The target is a redoxin domain-containing protein from Chitinophagaceae, possibly a single domain of it.

Target sequence: MKRLIFLFSFIGFSILSQAQTDADISPSQRFKLFPQAKLLLADSVHFFTKSDLKKNKPVMMIVFNPDCGHCQHETEALLKVIDKFKGIQIIMATMAPLYEMNQFVKDYKLDQYKNITVAKDVSYYLPTYYKIYNLPFLAFYDKKFNLISDFSGTMPMADVLKVFGR

Starting minibinder: DLYAETLERFPDDPSGSIRFYFRSLAHAYRYLKRALDRGEIKDDPEALAVYDFARDRIERGLAQ

Co-folded model of the target and the binder:
């Protein structure tokens, strides 16, 4: 999946790519904002939304599934360096059944980290908002909740930290 | 069933990426269509854009 804005530098080819770029732009790239999705919490009652984010702190969104091997490895890599994410809010969202999400939280002890929230996207809002084909998917937001960048797949933690200037 | 019709157009999907993509769109479409019909997202331009995006992609997949 490519965003080929530089194709305007090829006068002969710009016409061929114009309709594709406009039609294929995800809502996340159109709005460049943290999504207004309603994410169901572990208690199956309360929702996490954008308004629950702590002000003036950057955000990392991780879209994952518990039975996804790459997602498991990315989670393990994150936890090894979690102390370097102090002051960064981490939202881990899954479309998996809530009991599978809750088992994943238990297996990795994710509820012990004050800056990690794990929640279920019951409406599949996020895969559509981000135009997701594969998991894990990462999206990075500055302290004003504007999109810095995104990444499809497992991203080395050194590169993740660089996005946040760490 | 839009999901089932879309899968008939893409029989070869060894990674499961196409199935995941259209399953995700179908779920989002169903939820947001219901919300739209109830008047719950009429003043929510982001949700309307997500709805339109899902609908458009499903329709393109079926038009192939």
């Amino acid at each position: 999946m490519k965003r080929l804005i530089f194709l305007f530098s090829f006068i002969g080819f710009s016409i061929l790519s114009q309709a594709q770029t406009d039609a294929d732009i995800s809502p996340s790239q159109r709005f460049k904002l943290f999504p207004q999705a309603k994410l169901l919490l572990a208690d199956s009652v309360h929702f996490f939304t954008k308004s629950d984010l702590k002000k003036n702190k950057p955000v990392m969104m991780i879209v994952f599934n518990p039975d996804c091997g790459h997602c498991q490895h990315e989670t393990e890599a994150l936890l090894k360096v979690i102390d370097k994410f102090k002051g960064i809010q981490i939202i881990m969202a899954t479309m998996a059944p809530l009991y599978e999400m809750n088992q994943f939280v238990k297996d990795y002890k994710l509820d012990q980290y004050k800056n990690i929230t794990v929640a279920k996207d019951v409406s599949y809002y996020l895969p559509t908002y981000y135009k997701i084909y594969n998991l894990p998917f990462l999206a990075f937001y500055d302290k004003k909740f504007n999109l810095i960048s995104d990444f499809s797949g497992t991203m080395p933690m050194a590169d993740v930290l660089k996005v946040f200037g760490r | 069933d839009l999901y089932a019709e879309t899968l008939e157009r893409f029989p070869d999907d060894p990674s499961g990426s196409i199935r995941f993509y259209f399953r995700s769109l179908a779920h989002a479409y169903r939820y947001l269509k219901r919300a739209l019909d109830r008047g719950e997202i009429k003043d929510d331009p982001e949700a309307l854009a997500v709805y339109d995006f899902a609908r458009d992609r499903i329709e393109r997949g079926l038009a192939q």

All structures and outcomes here are computed predictions, and none comes from an experiment.

## Round 1

L32M/E46Y scores below the starting design, which remains the reference until a variant scores above it. On binder helix 3, E46 lies against target F31, P35, Q36, Y125 and Y129, and hydrogen-bonds to Y125 and the Q36 backbone. Tyrosine reaches target L33 but loses those bonds, along with P35 and Y129. That probably outweighs the closer contact that M32, on helix 2, makes with target Y125.

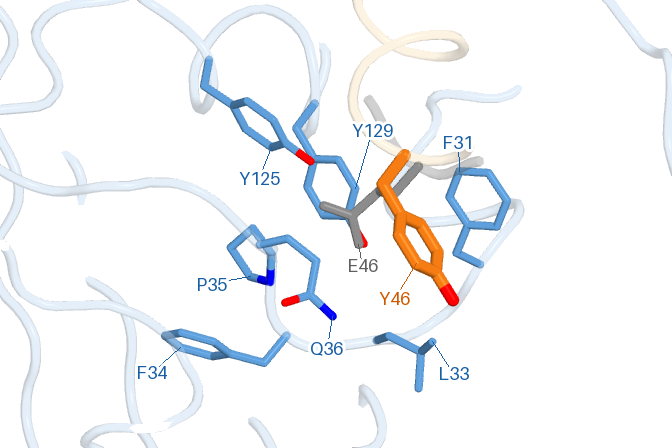
E46Y is shown near target F31, Q36 and Y125, with the old side chain in gray, the new one in orange and target residues in blue. Only one of the repeated predictions is pictured each time, with dashes for its possible hydrogen bonds; some don't hold up in repeat predictions, and the text doesn't count them.

## Round 2

S17T/E46A scores far below the reference. Alanine has no side-chain polar group and keeps only the contact with target F31. On helix 2, T17 gives up serine's hydrogen bond to target N134 and just grazes Y133, while binder F20 loses target Y133 and L135. Both helices lose polar anchors, so either mutation could be responsible.

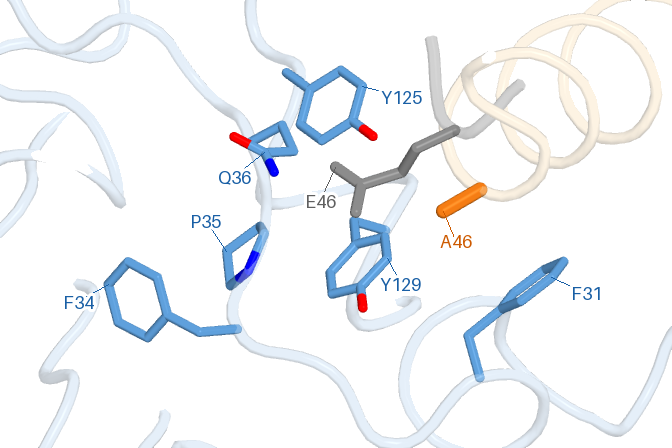
E46A is shown with target F31, P35, Q36 and Y125.

## Round 3

With F53Y/A54G, the design scores below the reference. The helix 3 ring at 53 still meets target S26 and P27, but trades K131 for T128. Position 54 only brushes T128, before and after. Losing K131 may matter, as may glycine's tendency to loosen a helix.

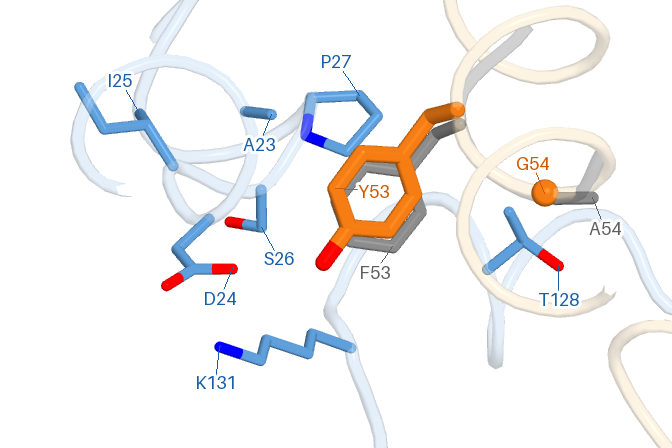
F53Y/A54G is shown near target S26, P27, T128 and K131, with the old binder overlaid on the new pose.

## Round 4

F20T/A54T scores well below the reference. The F20 ring on helix 2 rests against a largely hydrophobic patch of target M95, I132, Y133 and L135, whereas the short threonine makes no lasting contact. T54 is as marginal at target T128 as alanine, so the vacated patch is the likelier cause.

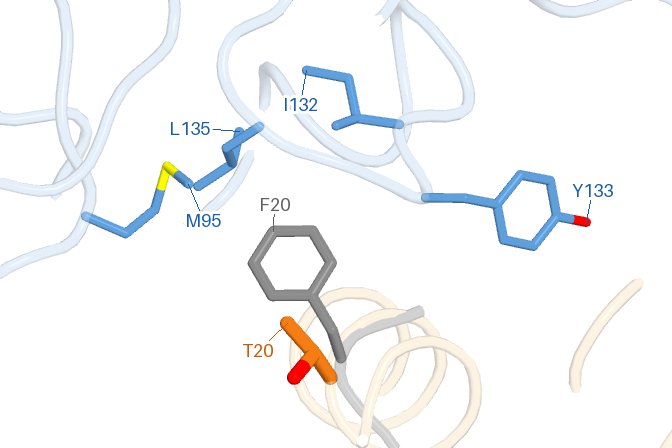
F20T is shown with target M95, I132, Y133 and L135.

## Round 5

The Y21W/F53K variant scores far below the reference, and its position on the target becomes uncertain. In the reference, Y21 on helix 2 touches target K131 and Y133, and F53 also meets K131. Tryptophan may be too bulky, or the new lysine may repel K131, but there are no dependable contacts to test either idea.

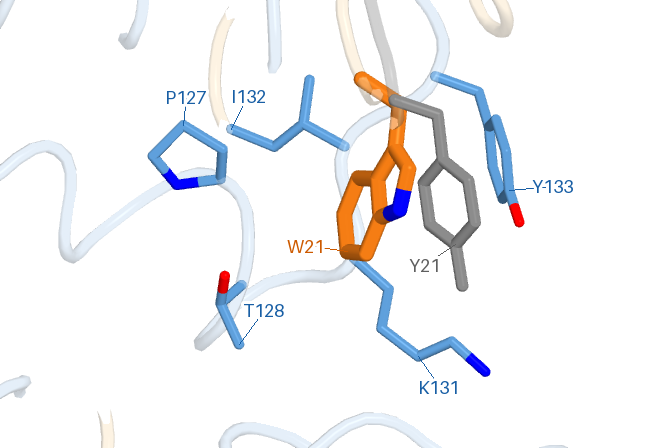
Y21W is shown with target P127, K131 and Y133.

## Round 6

V50T/F53H scores much lower than the reference. On helix 3, V50 nestles among target P27, Y125, T128 and Y129. The similarly shaped threonine adds a hydrogen bond to Y125 but loses P27. H53 loses target S26, and binder R57 no longer forms its salt bridge with target D24. This face seems to prefer nonpolar side chains, even when a polar one finds a partner.

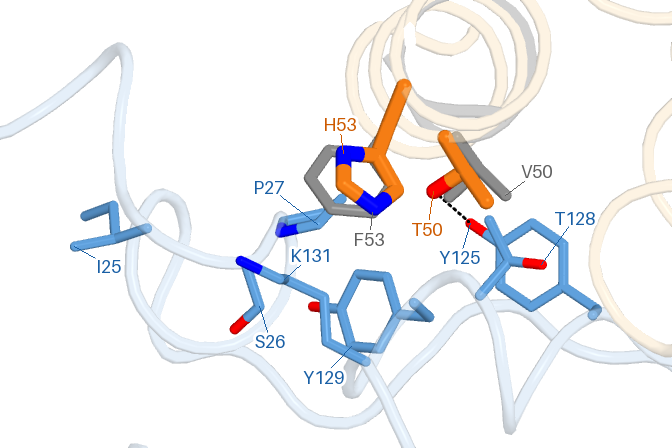
V50T/F53H is shown with target S26, P27, Y125, T128 and K131.

## Round 7

F20Y/A47V scores below the reference. Tyrosine only skims target N65, M95 and L135, suggesting that its hydroxyl fits poorly where phenylalanine sits snugly. On helix 3, V47 makes firmer contact with target Y125 than alanine does, but neighbouring E46 stops packing against that ring.

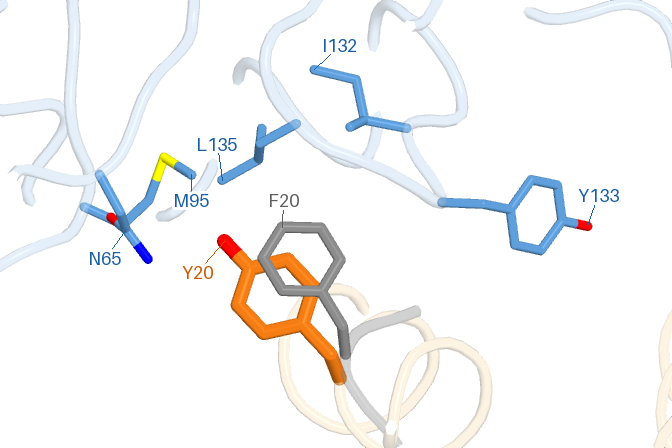
F20Y is shown with target N65, M95, Y133 and L135.

## Round 8

For E46T/V50P, the design scores far below the reference and has no reliable placement. Both mutations fall in the stretch of helix 3 facing target Y125 and Y129. Threonine is probably too short to replace glutamate, and proline tends to disrupt a helix.

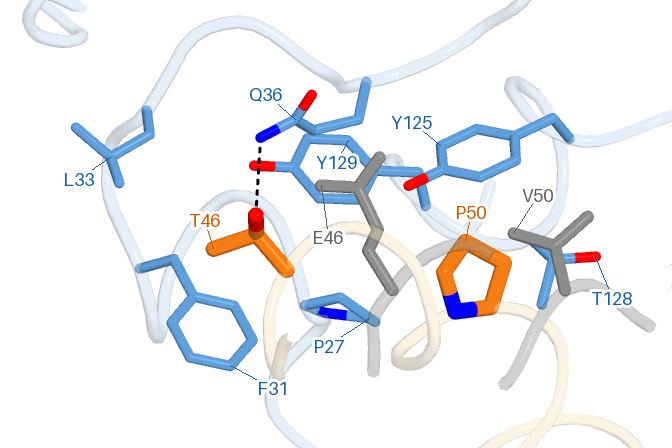
E46T/V50P is shown with target P27, Q36, Y125 and Y129.

## Round 9

S24F/E46L scores far below the reference, leaving the arrangement of the complex in doubt. The small S24 on helix 2 lies against target P127, where a phenyl ring may not fit. Leucine cannot supply the side-chain hydrogen bonds of E46. Either could explain the drop.

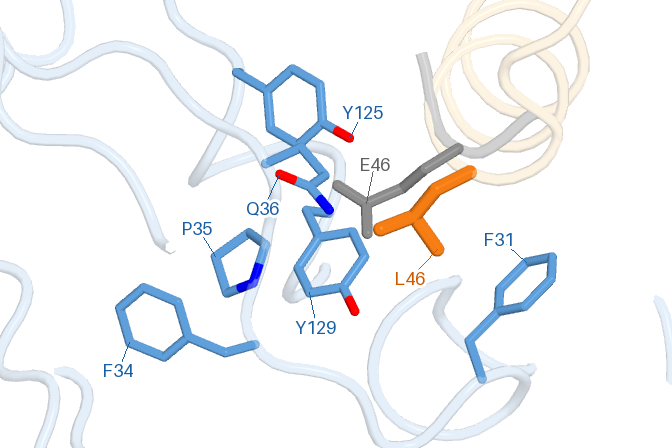
E46L is shown with target F31, Q36, Y125 and Y129.

## Round 10

L25I/E46R scores well below the reference, with no trustworthy binding geometry predicted. L25 on helix 2 normally contacts target T128, and isoleucine branches closer to the backbone. Arginine looks the more disruptive change, since it reverses the charge at 46 and replaces a hydrogen-bond acceptor with a donor.

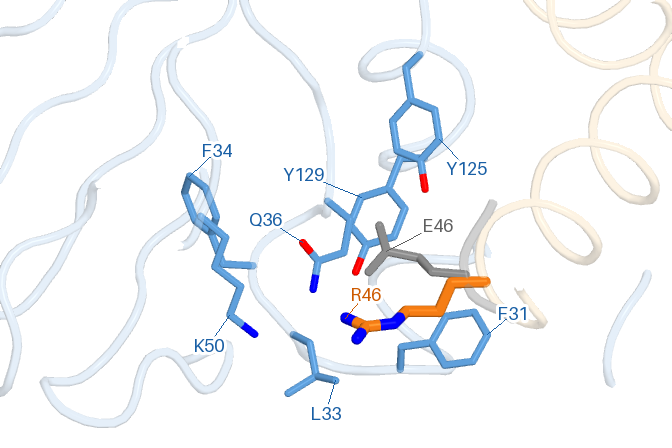
E46R is shown with target F31, Q36, K50 and Y125.

## Round 11

The A28R/A47L pair scores far below the reference, and where it would sit is unclear. A28 on helix 2 lightly touches target S123, Y124 and T128, while A47 brushes Y125. Long side chains at these positions may hold the helices away from the target.

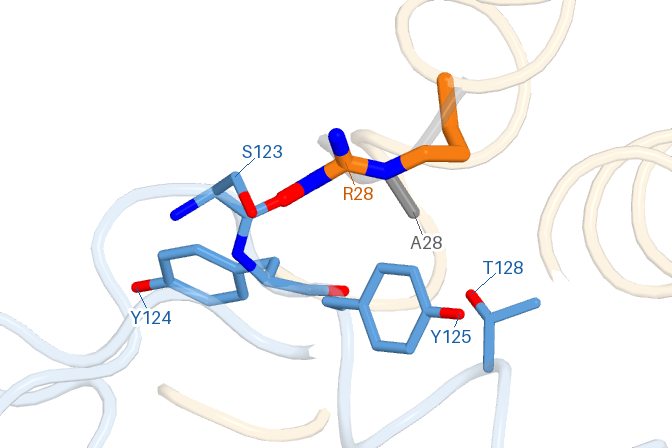
A28R is shown with target S123, Y124, Y125 and T128.

## Round 12

E46D/R57M scores below the reference. Aspartate preserves hydrogen bonds to target Y125 and the Q36 backbone, and the binder backbone at 46 and 47 now bonds to Y125 too. However, the shorter side chain loses target F31, P35 and Y129. Farther along helix 3, methionine gives up arginine's salt bridge to target D24 and hydrogen bond to the A23 backbone. Both losses may contribute.

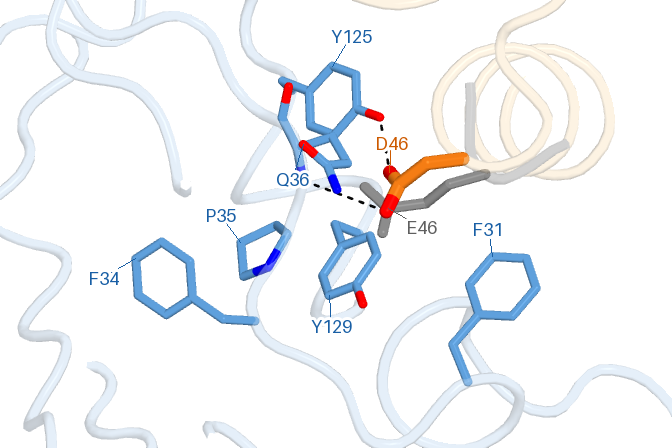
E46D is shown with target F31, P35, Q36, Y125 and Y129.

## Round 13

With A28Y/V50F, the design scores far below the reference. Y28 spreads across target S123, Y124, Y125 and T128, but F50 loses T128 and Y129. Binder E46 also loses target F31 and P35, and S17 loses its bond to target N134. The added bulk seems to displace existing contacts.

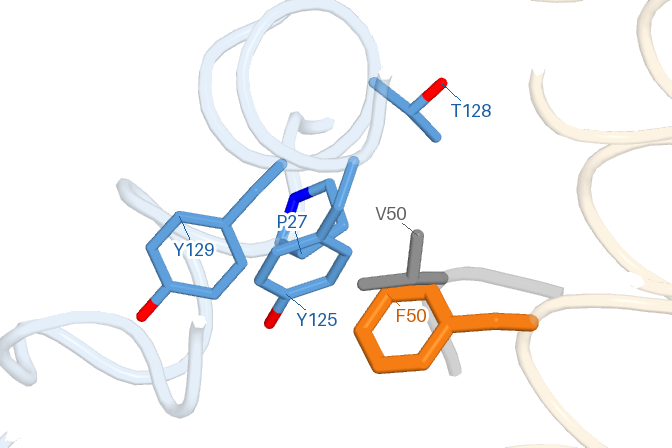
V50F is shown with target P27, Y125, T128 and Y129.

## Round 14

A54L/R57K scores much lower than the reference. L54 presses against target T128, while binder F20 loses target I132 and Y133, and V50 loses target Y129. K57 keeps the salt bridge to target D24 but drops the A23 bond and sits near the positive K131. Crowding and charge repulsion are both plausible causes.

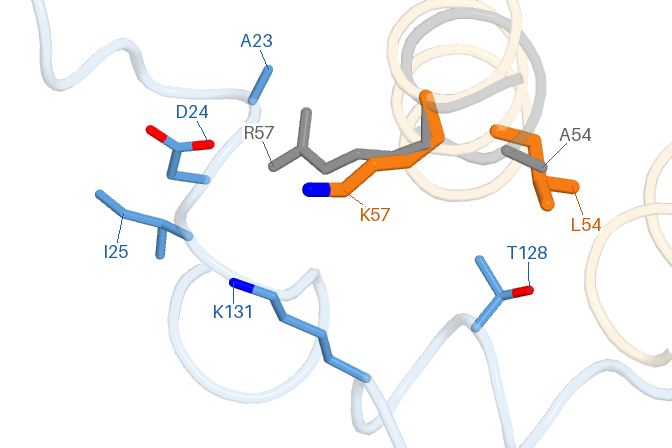
A54L/R57K is shown with target D24, T128 and K131.

## Round 15

P11E/S24N scores above the reference and replaces it, so both mutations carry forward. N24 keeps the contact with target P127 and extends to Y124, which binder Y31 on helix 2 now meets as well. F20 loses target M95 and I132, evidently a tolerable trade. Position 11, on helix 1, has no persistent target contact with either residue, so any benefit there would be indirect, perhaps through the fold.

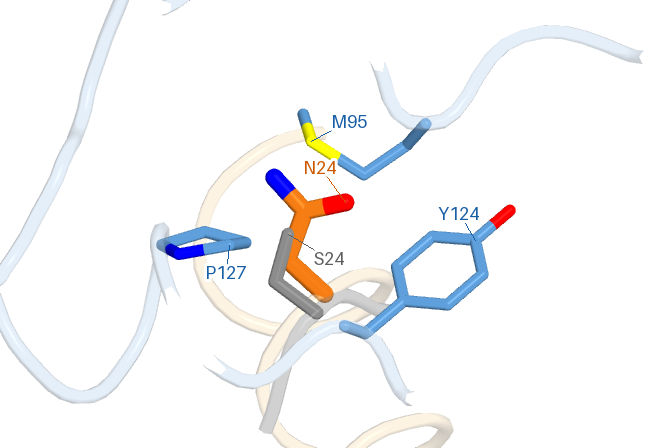
S24N is shown with target M95, Y124 and P127.

## Round 16

Y31F/R57Q scores above the new reference, and both mutations are kept. Binder F31 touches target V122, S123 and Y124 just as tyrosine does, so the hydroxyl appears dispensable. In the reference, R57 forms a salt bridge with target D24 but lies close to K131. Neutral glutamine hydrogen-bonds to D24 without that like-charge pairing, and binder R60 supplies a salt bridge to D24 in the resulting complex. This may explain the gain, though the two mutations are not tested separately.

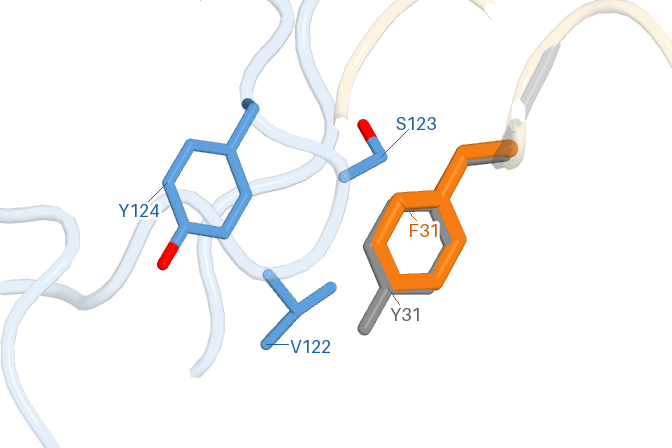
Y31F is shown with target V122, S123 and Y124.

## The final design

The best design carries P11E/S24N/Y31F/R57Q. It scores far above the start, and its interface is predicted with confidence.

Final sequence: DLYAETLERFEDDPSGSIRFYFRNLAHAYRFLKRALDRGEIKDDPEALAVYDFARDQIERGLAQ

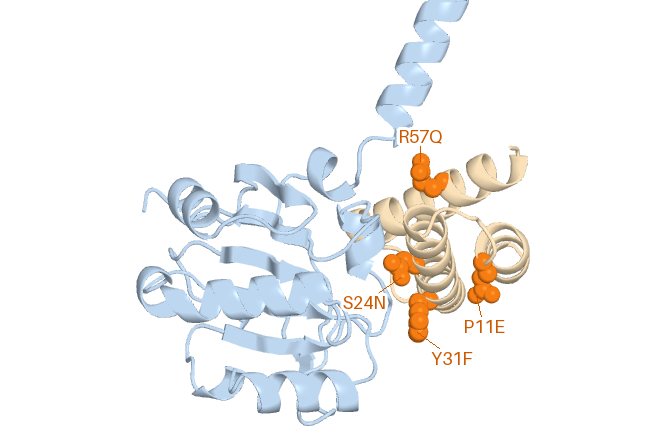
The whole final complex is shown with the target in pale blue, the binder in pale orange and the mutated side chains as orange spheres.

## What the predictions favor

Helices 2 and 3 carry the interface. Because mutations come in pairs, preferences at single positions are inferences.

On helix 2, the predictions favor aromatic rings at F20 against target Y133 and L135, at Y21 against K131 and Y133, and at binder F31 against V122, S123 and Y124. Serine at 17 provides a hydrogen bond to target N134, and a modest-sized asparagine at 24 spans Y124 and P127. L25 covers target T128, while H27 and A28 meet Y124.

On helix 3, they favor glutamate at 46, which both bonds to target Y125 and Q36 and reaches F31, P35 and Y129. Every variant replacing it scores lower. Position 50 suits a compact, nonpolar valine among target P27, Y125, T128 and Y129, and 53 suits phenylalanine against S26, P27 and K131. Target D24 is best served by a neutral hydrogen-bonding residue at 57, with the positive charge at 60.

The predictions disfavor enlarging the alanines at 28, 47 and 54, placing large rings at 24 or 50, and making 20, 50 or 53 more polar. Proline or glycine within helix 3 and positive charge beside target K131 also look best avoided.